Interviewer: The target is a DUF4160 domain-containing protein from Granulicella, with this sequence: MPTILRFRGFNIMVFTDDHEPAHIHARGRGVQAVFLLNCAGGPVLLQRSEGTTVAEEAALARFITENRAILCEAWEELHGHTRSA

The starting nanobody, numbered sequentially along its chain, is: QVQLVESGGGLVQAGGSLRLSCAASGSVDSIDFVGWYRQAPGKERELVAAILILIDFAYYADSVKGRFTISRDNAKNTVYLQMNSLKPEDTAVYYCAAYDEDGDYPYWGQGTQVTVSS

Here is the predicted structure of the unmutated complex.
Amino acid sequence: MPTILRFRGFNIMVFTDDHEPAHIHARGRGVQAVFLLNCAGGPVLLQRSEGTTVAEEAALARFITENRAILCEAWEELHGHTRSA
Amino acid sequence: QVQLVESGGGLVQAGGSLRLSCAASGSVDSIDFVGWYRQAPGKERELVAAILILIDFAYYADSVKGRFTISRDNAKNTVYLQMNSLKPEDTAVYYCAAYDEDGDYPYWGQGTQVTVSS
Repeated sequence: MPTILRFRGFNIMVFTDDHEPAHIHARGRGVQAVFLLNCAGGPVLLQRSEGTTVAEEAALARFITENRAILCEAWEELHGHTRSA
Repeated sequence: QVQLVESGGGLVQAGGSLRLSCAASGSVDSIDFVGWYRQAPGKERELVAAILILIDFAYYADSVKGRFTISRDNAKNTVYLQMNSLKPEDTAVYYCAAYDEDGDYPYWGQGTQVTVSS
């Protein structure tokens, strides 16, 4: 359950036992949101959230989008033998 | 507060090598990410290589894979970019950048020029 980056009190995380499609868990301050990465192309999309505000979700989406290439490579490293786009 | 200082740029012939250094000082224990970016005249700044410190993972752009190697020396708080098999299209100003644990992108070095002659 590694934290890849931190952003404004959120841990930006990839769970090693998650399945495709590639996604990011943002957890912090007792709240969380999950974003689809769309590593093959397309936008970062909010999949679900619990307790996050619209402003937090927008800031998280921008941060994840700015770092999508890195996060997709980290997803691949952590799931090395199983891959779908 | 983090300060970054790049060094190691210069003029080199195609096929040659250079090693860039990014020395960090200040609140260095909070750094999650160190990246090398480059900007050529008339182009947007692009990420070339990065270390994700929390998982000790190196990222490379496709254009430099197999030629560039990013590494760090924690005792010196320094990140290196070893650039081999340099091409004229690698000519750019190279910048190091760091995220701290807050995740903003406020810490840039001043840049170091790399010029690859044919």

Designer: All structures and effects here are computed predictions, not measurements.

Interviewer: What is the expected affinity change with D32S in the binder's CDR1 and G103P in its CDR3?

Designer: A large decrease, with no reliable binding arrangement predicted. D32 lies against the target's R6, forming a salt bridge and a hydrogen bond to its backbone, while G103 only grazes the target's R6, F7 and F63. Serine removes the charge and proline restricts the loop, so either could be responsible.

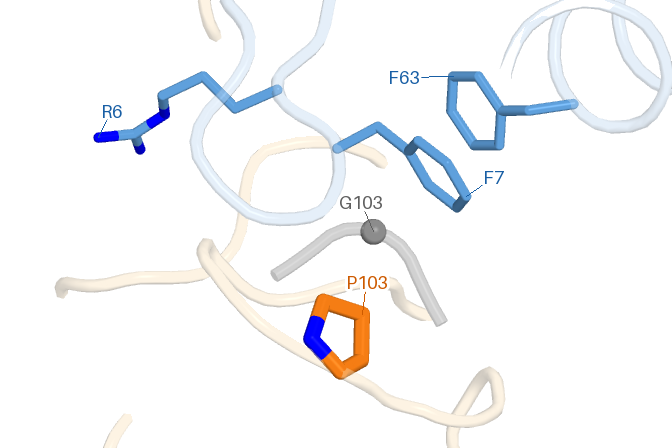
G103P, overlaid on the parent's pose, near target R6, F7 and F63, with old side chains gray, new ones orange and target residues blue. Only one of the repeated predictions is pictured each time, with dashes for its possible hydrogen bonds; the text counts only contacts that most of the models share.

Interviewer: Is Y59H with Y99S beneficial, detrimental or neutral?

Designer: Detrimental, by prediction, and the binder's placement becomes uncertain. Y59 in CDR2 rests on the target's helical A69, I70 and E73, and Y99 in CDR3 meets its F63. Both replacements are smaller and polar, so they probably cover these largely nonpolar surfaces less well.

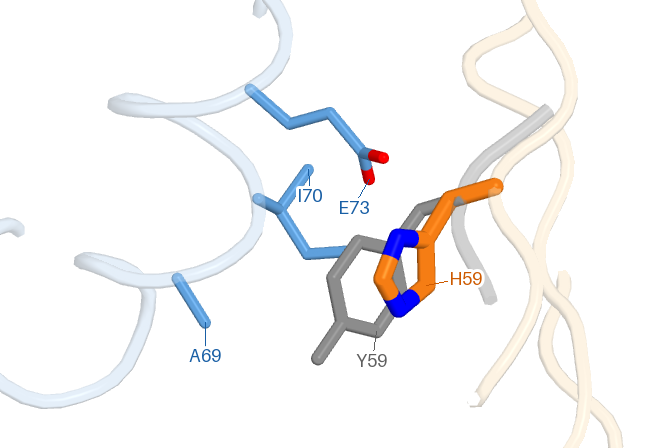
Y59H beside target A69, I70 and E73.

Interviewer: Compared with the parent sequence, does D32F with F57A improve binding?

Designer: No, predicted binding declines sharply, leaving no dependable model of the complex. Phenylalanine cannot reproduce D32's salt bridge to the target's R6, and alanine removes the CDR2 ring lying along the target's E73 and E77. The two effects cannot be separated.

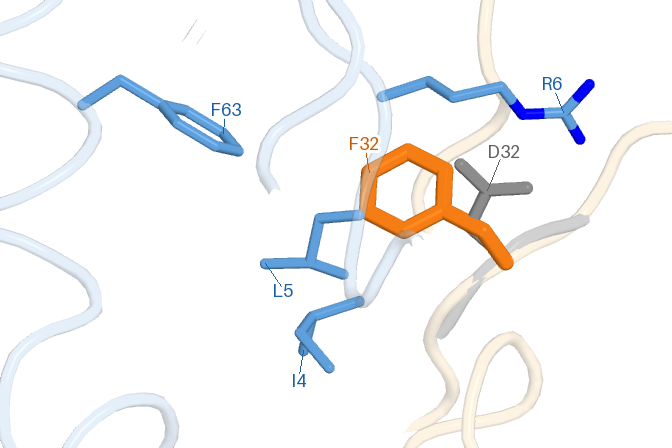
D32F, overlaid on the parent's pose, near target I4, L5, R6 and F63.

Interviewer: How do V34I and Y99L affect recognition of the target?

Designer: Predicted recognition improves, and this design becomes the parent sequence. Position 34 in CDR1 makes no consistent target contact with either side chain. L99 meets the target's F63 as tyrosine did, so an aromatic ring is unnecessary there. The binder's F33 and L52 actually lose contact with target L5, and the contacts don't explain the gain.

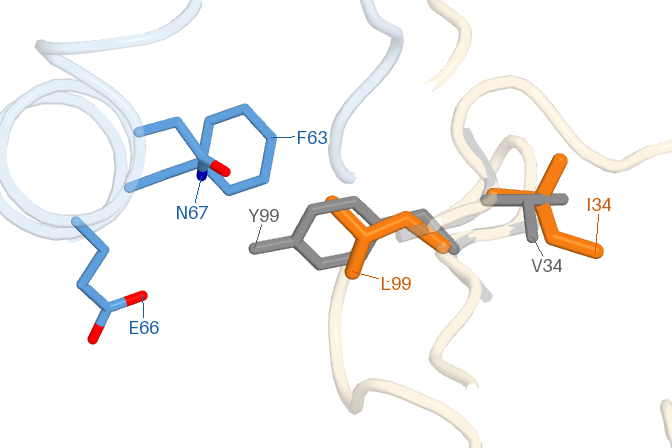
Y99L and V34I, with target F63, E66 and N67.

Interviewer: What affinity change is expected from L52D and Y59V, both in CDR2?

Designer: A steep drop, with no trustworthy placement. L52 sits against the target's I4 and I70, between a strand and a helix, where a charge would probably be costly to bury. Valine also has much less reach than Y59 across the target's A69, I70 and E73.

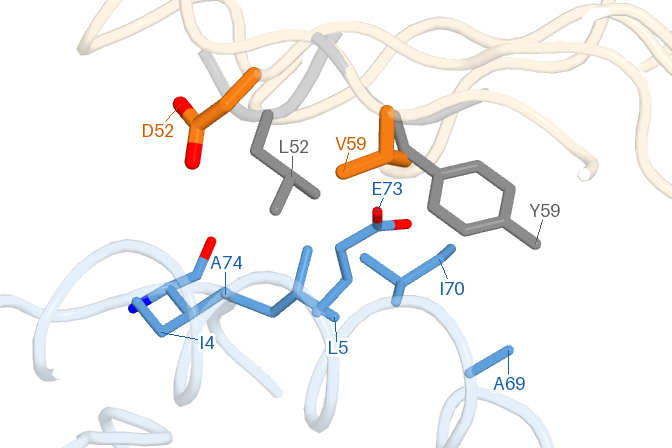
Y59V and L52D, overlaid on the parent's pose, near target I4, L5, A69, I70, E73 and A74.

Interviewer: Which label fits D32Y with I55Y: beneficial, detrimental or neutral?

Designer: Strongly detrimental in the prediction, which cannot settle how the proteins meet. D32 touches target L5 as well as pairing with R6, and tyrosine gives up the charge. In CDR2, a bulky ring may also fit poorly where I55 meets the target's I4.

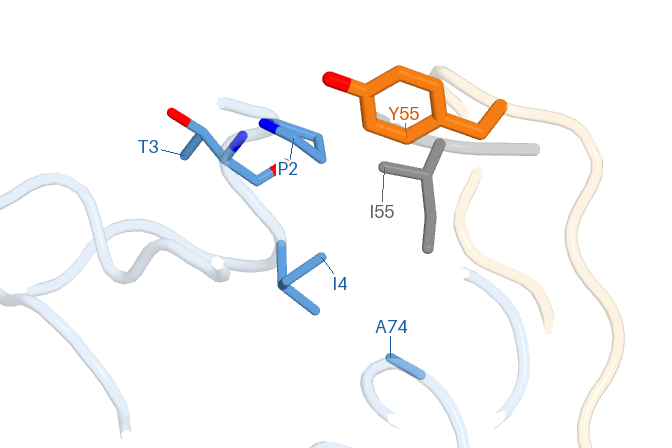
I55Y, overlaid on the parent's pose, near target P2, T3, I4 and A74.

Interviewer: Does D32N with L54I bind better than the parent sequence?

Designer: No, predicted binding is far weaker and the arrangement is unreliable. Asparagine keeps aspartate's size but cannot form a salt bridge with target R6. Isoleucine moves the branch point of the CDR2 side chain that touches target T3. Even changes that look conservative can be costly.

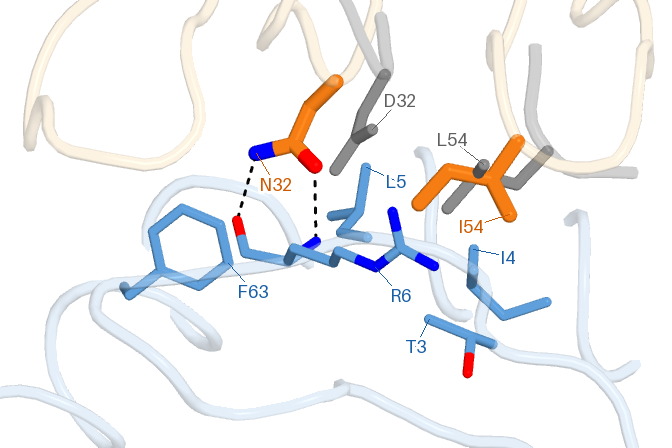
L54I and D32N, with target T3, I4, L5, R6 and F63.

Interviewer: What happens to recognition when D32N is paired with F57L?

Designer: It is predicted to suffer badly, again without a credible docking. Leucine offers less surface than F57 to the target's E73 and E77. The shared D32N makes the lost charge a suspect, although it has not appeared alone.

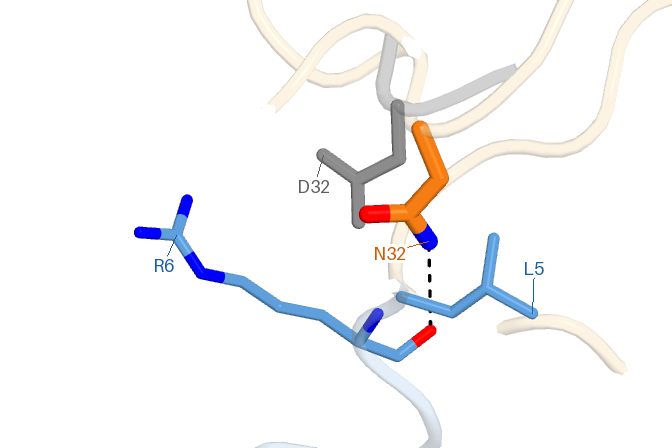
D32N beside target L5 and R6.

Interviewer: What is the expected affinity change for S30G in CDR1?

Designer: An increase, so S30G joins the parent sequence. Position 30 only brushes the target's R6, before and after. Glycine might let the loop adopt a more suitable shape, but the contacts themselves offer no explanation.

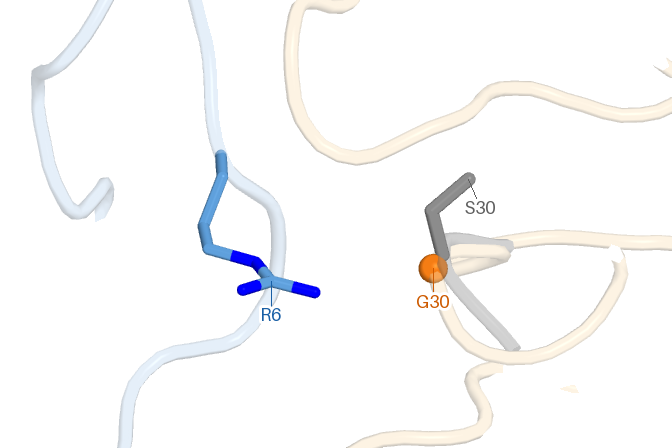
S30G beside target R6.

Interviewer: Would you call L52M with D104Y beneficial, detrimental or neutral?

Designer: Highly detrimental, as modelled. In CDR3, Y104 trades the salt bridge with target R8 for contact with the target's F7, R8, A59, R62 and F63, plus a backbone hydrogen bond to N67. M52 keeps target I70 and adds E73 and A74.

Other contacts appear too, but the binder's L47, F57 and Y59 lose the target's I70, E73 and A69, respectively. That suggests the binder shifts on the helix, and that new contacts need not mean a better fit.

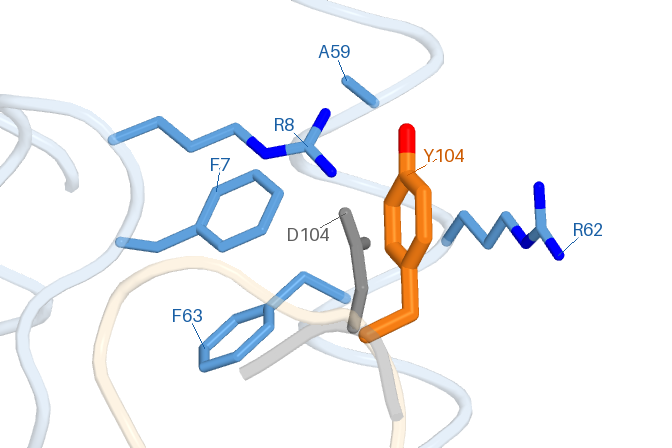
D104Y near target F7, R8, A59, R62 and F63, with the parent overlaid on the new pose.

Interviewer: Does D32Q on its own improve binding over the parent sequence?

Designer: No, predicted binding falls a long way. Glutamine still touches the target's L5 and R6 and keeps the hydrogen bond to R6's backbone, but the salt bridge disappears. The binder's E101 also loses close contact with R6, while L54 gains target L5. This single change is the clearest evidence that position 32 matters, probably through its negative charge.

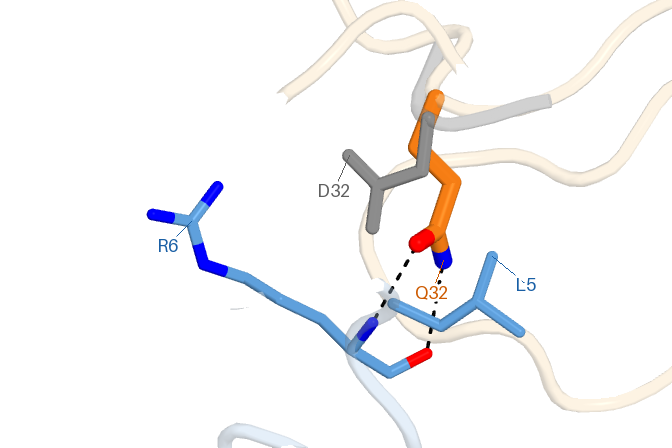
D32Q beside target L5 and R6.

Interviewer: How does recognition respond to G30S and F33L in CDR1?

Designer: It improves in the prediction, and both changes enter the parent sequence. The restored S30 still only skims target R6. L33 rests on target I70 as phenylalanine did, and the binder's L52 regains target L5, perhaps because the smaller leucine allows a closer fit. This design differs from the earlier V34I and Y99L design only by F33L and is favored over it, which supports leucine at 33.

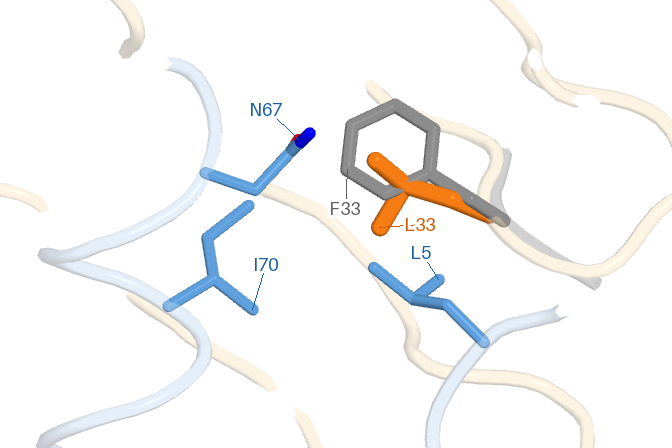
F33L near target L5, N67 and I70.

Interviewer: What affinity change is expected for L52F with D104R?

Designer: A large decrease. F52 keeps the target's I4, L5 and I70 and adds A74, but R104 replaces the salt bridge with a positive charge close to target R8. The binder's Y59 also loses target A69, and its framework K65 loses a salt bridge with target E73. Repulsion, extra bulk or both may be displacing the binder.

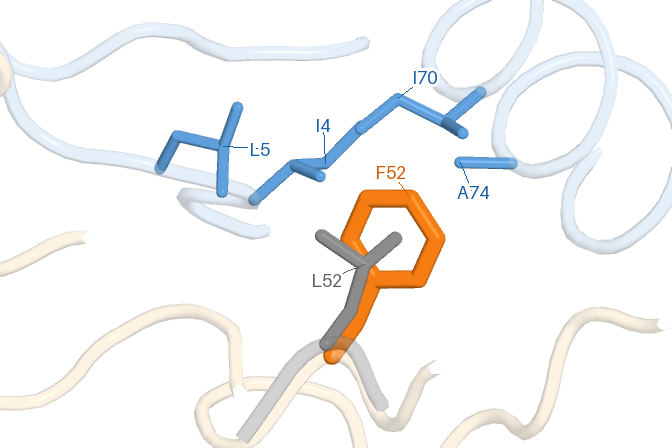
L52F among target I4, L5, I70 and A74.

Interviewer: Is D32N with L54Q beneficial, detrimental or neutral?

Designer: Very detrimental by prediction, with the binding arrangement left in doubt. Glutamine makes the side chain beside target T3 polar, and asparagine again removes the charge facing target R6. The result fits the other replacements of D32, so it says little about L54Q itself.

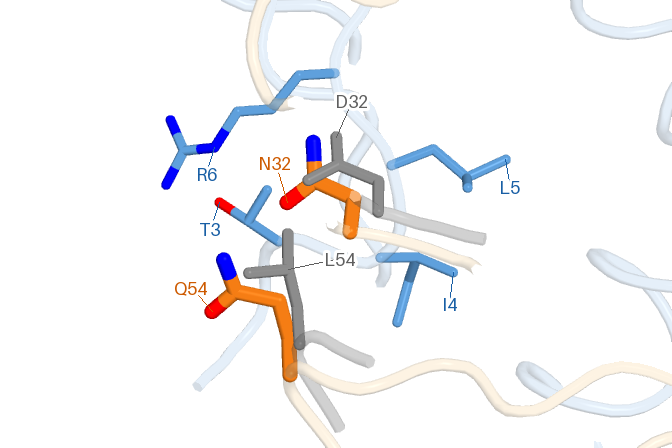
D32N and L54Q, with target T3, I4, L5 and R6.

Interviewer: Does L54M with E101D bind better than the parent sequence?

Designer: No, predicted binding is on a par, and the parent stays. M54 extends beyond target T3 to I4 and L5. In CDR3, the shorter D101 still touches target R6 but loses the salt bridge. The effects may offset each other, or both may be small.

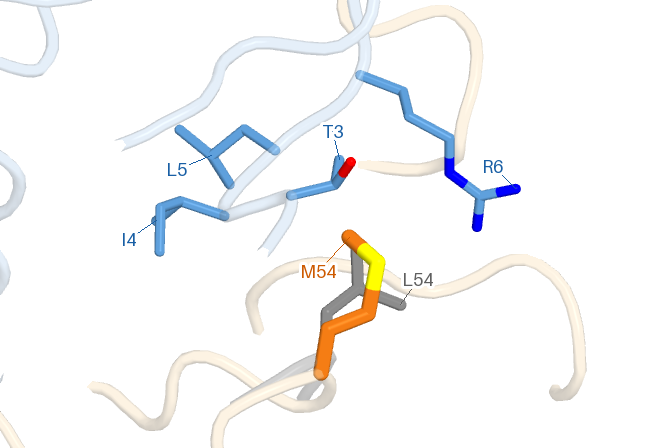
L54M near target T3, I4, L5 and R6.

Interviewer: What do D102Y and D104E in CDR3 do to recognition?

Designer: It looks essentially the same in the prediction, so neither is kept. Position 102 hydrogen-bonds to target R8 backbone to backbone, which tyrosine can do as well as aspartate. E104 retains the negative charge, the close contact and the salt bridge with R8.

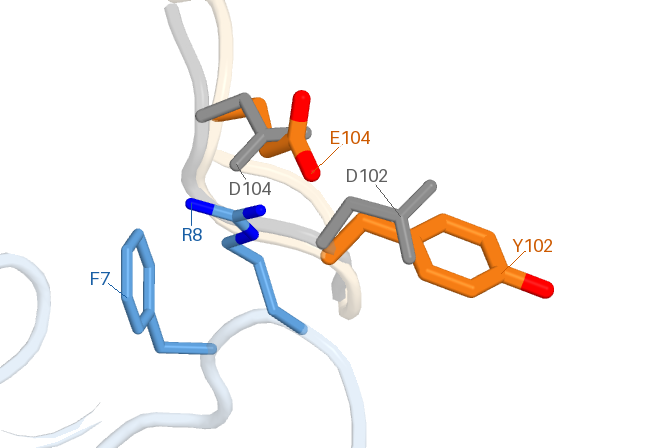
D102Y and D104E beside target F7 and R8.

Interviewer: What is the expected affinity change for L52W with Y59H?

Designer: A major decrease, and the binder cannot be placed with any certainty. Tryptophan may be too large for L52's spot among the target's I4, L5 and I70. Histidine probably also covers the target's A69, I70 and E73 less well than tyrosine, so neither change takes sole blame.

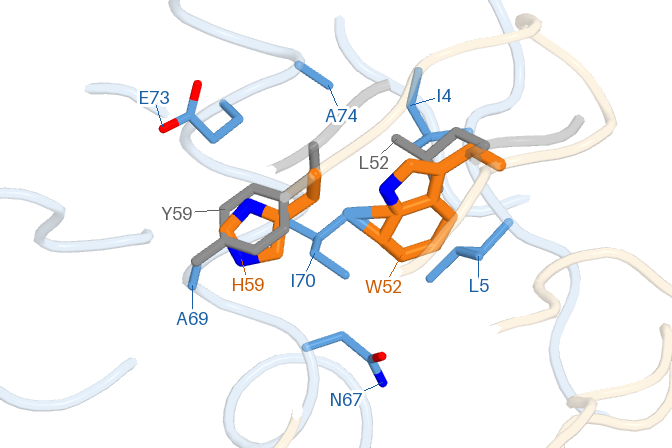
L52W and Y59H, with target I4, L5, N67, A69, I70, E73 and A74.

Interviewer: How would you label D104S: beneficial, detrimental or neutral?

Designer: Neutral, as computed, and the parent sequence stands. Serine replaces the salt bridge to target R8 with a hydrogen bond. A negative charge therefore seems dispensable at 104, at least when a small polar group can still engage the arginine.

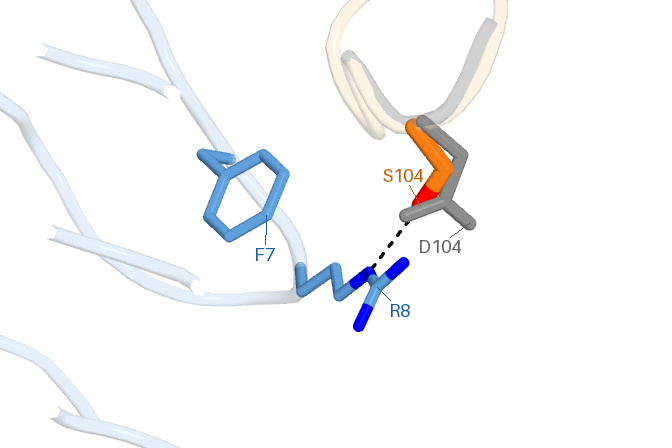
D104S beside target F7 and R8.

Interviewer: Which design is best overall?

Designer: The one carrying F33L, V34I and Y99L, with serine back at 30. It is predicted to bind far better than the start, with a confidently modelled interface. Its sequence is: QVQLVESGGGLVQAGGSLRLSCAASGSVDSIDLIGWYRQAPGKERELVAAILILIDFAYYADSVKGRFTISRDNAKNTVYLQMNSLKPEDTAVYYCAALDEDGDYPYWGQGTQVTVSS

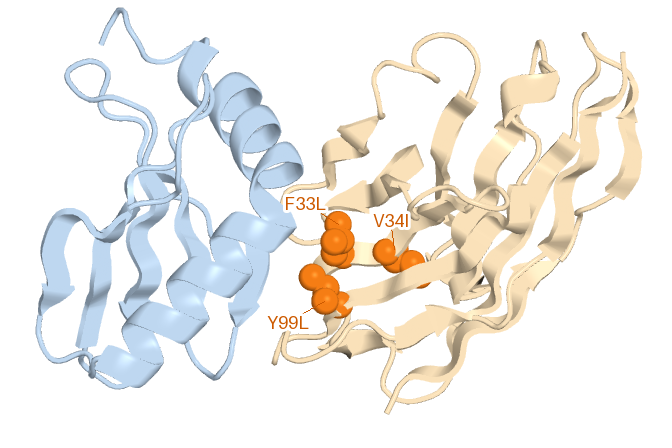
The whole final complex, with the target pale blue, the binder pale orange and side chains that differ from the start as orange spheres.

Interviewer: What does this target want from a binder?

Designer: The predictions favor aspartate at binder position 32, facing the target's R6. Every design that replaces it fares far worse, including the lone change to glutamine.

They also favor moderately sized nonpolar side chains over the target's strand and helices: L33 and framework L47 on I70, L52 among I4, L5 and I70, I55 on I4, and L99, introduced alongside I34, on F63. The aromatic F57 and Y59 lie along the helix around E73, which pairs with the binder's K65. Designs replacing L52, I55, F57 or Y59 all lose ground, although always with a second change present.

There is more freedom around target R8, where binder position 102 works through its backbone and 104 accepts aspartate, glutamate or serine. Methionine at 54 with aspartate at 101 is also tolerated. The predictions argue most firmly against removing the charge at 32 and, more tentatively, against charge or bulk at 52, smaller side chains at 57 and 59, and arginine or tyrosine at 104.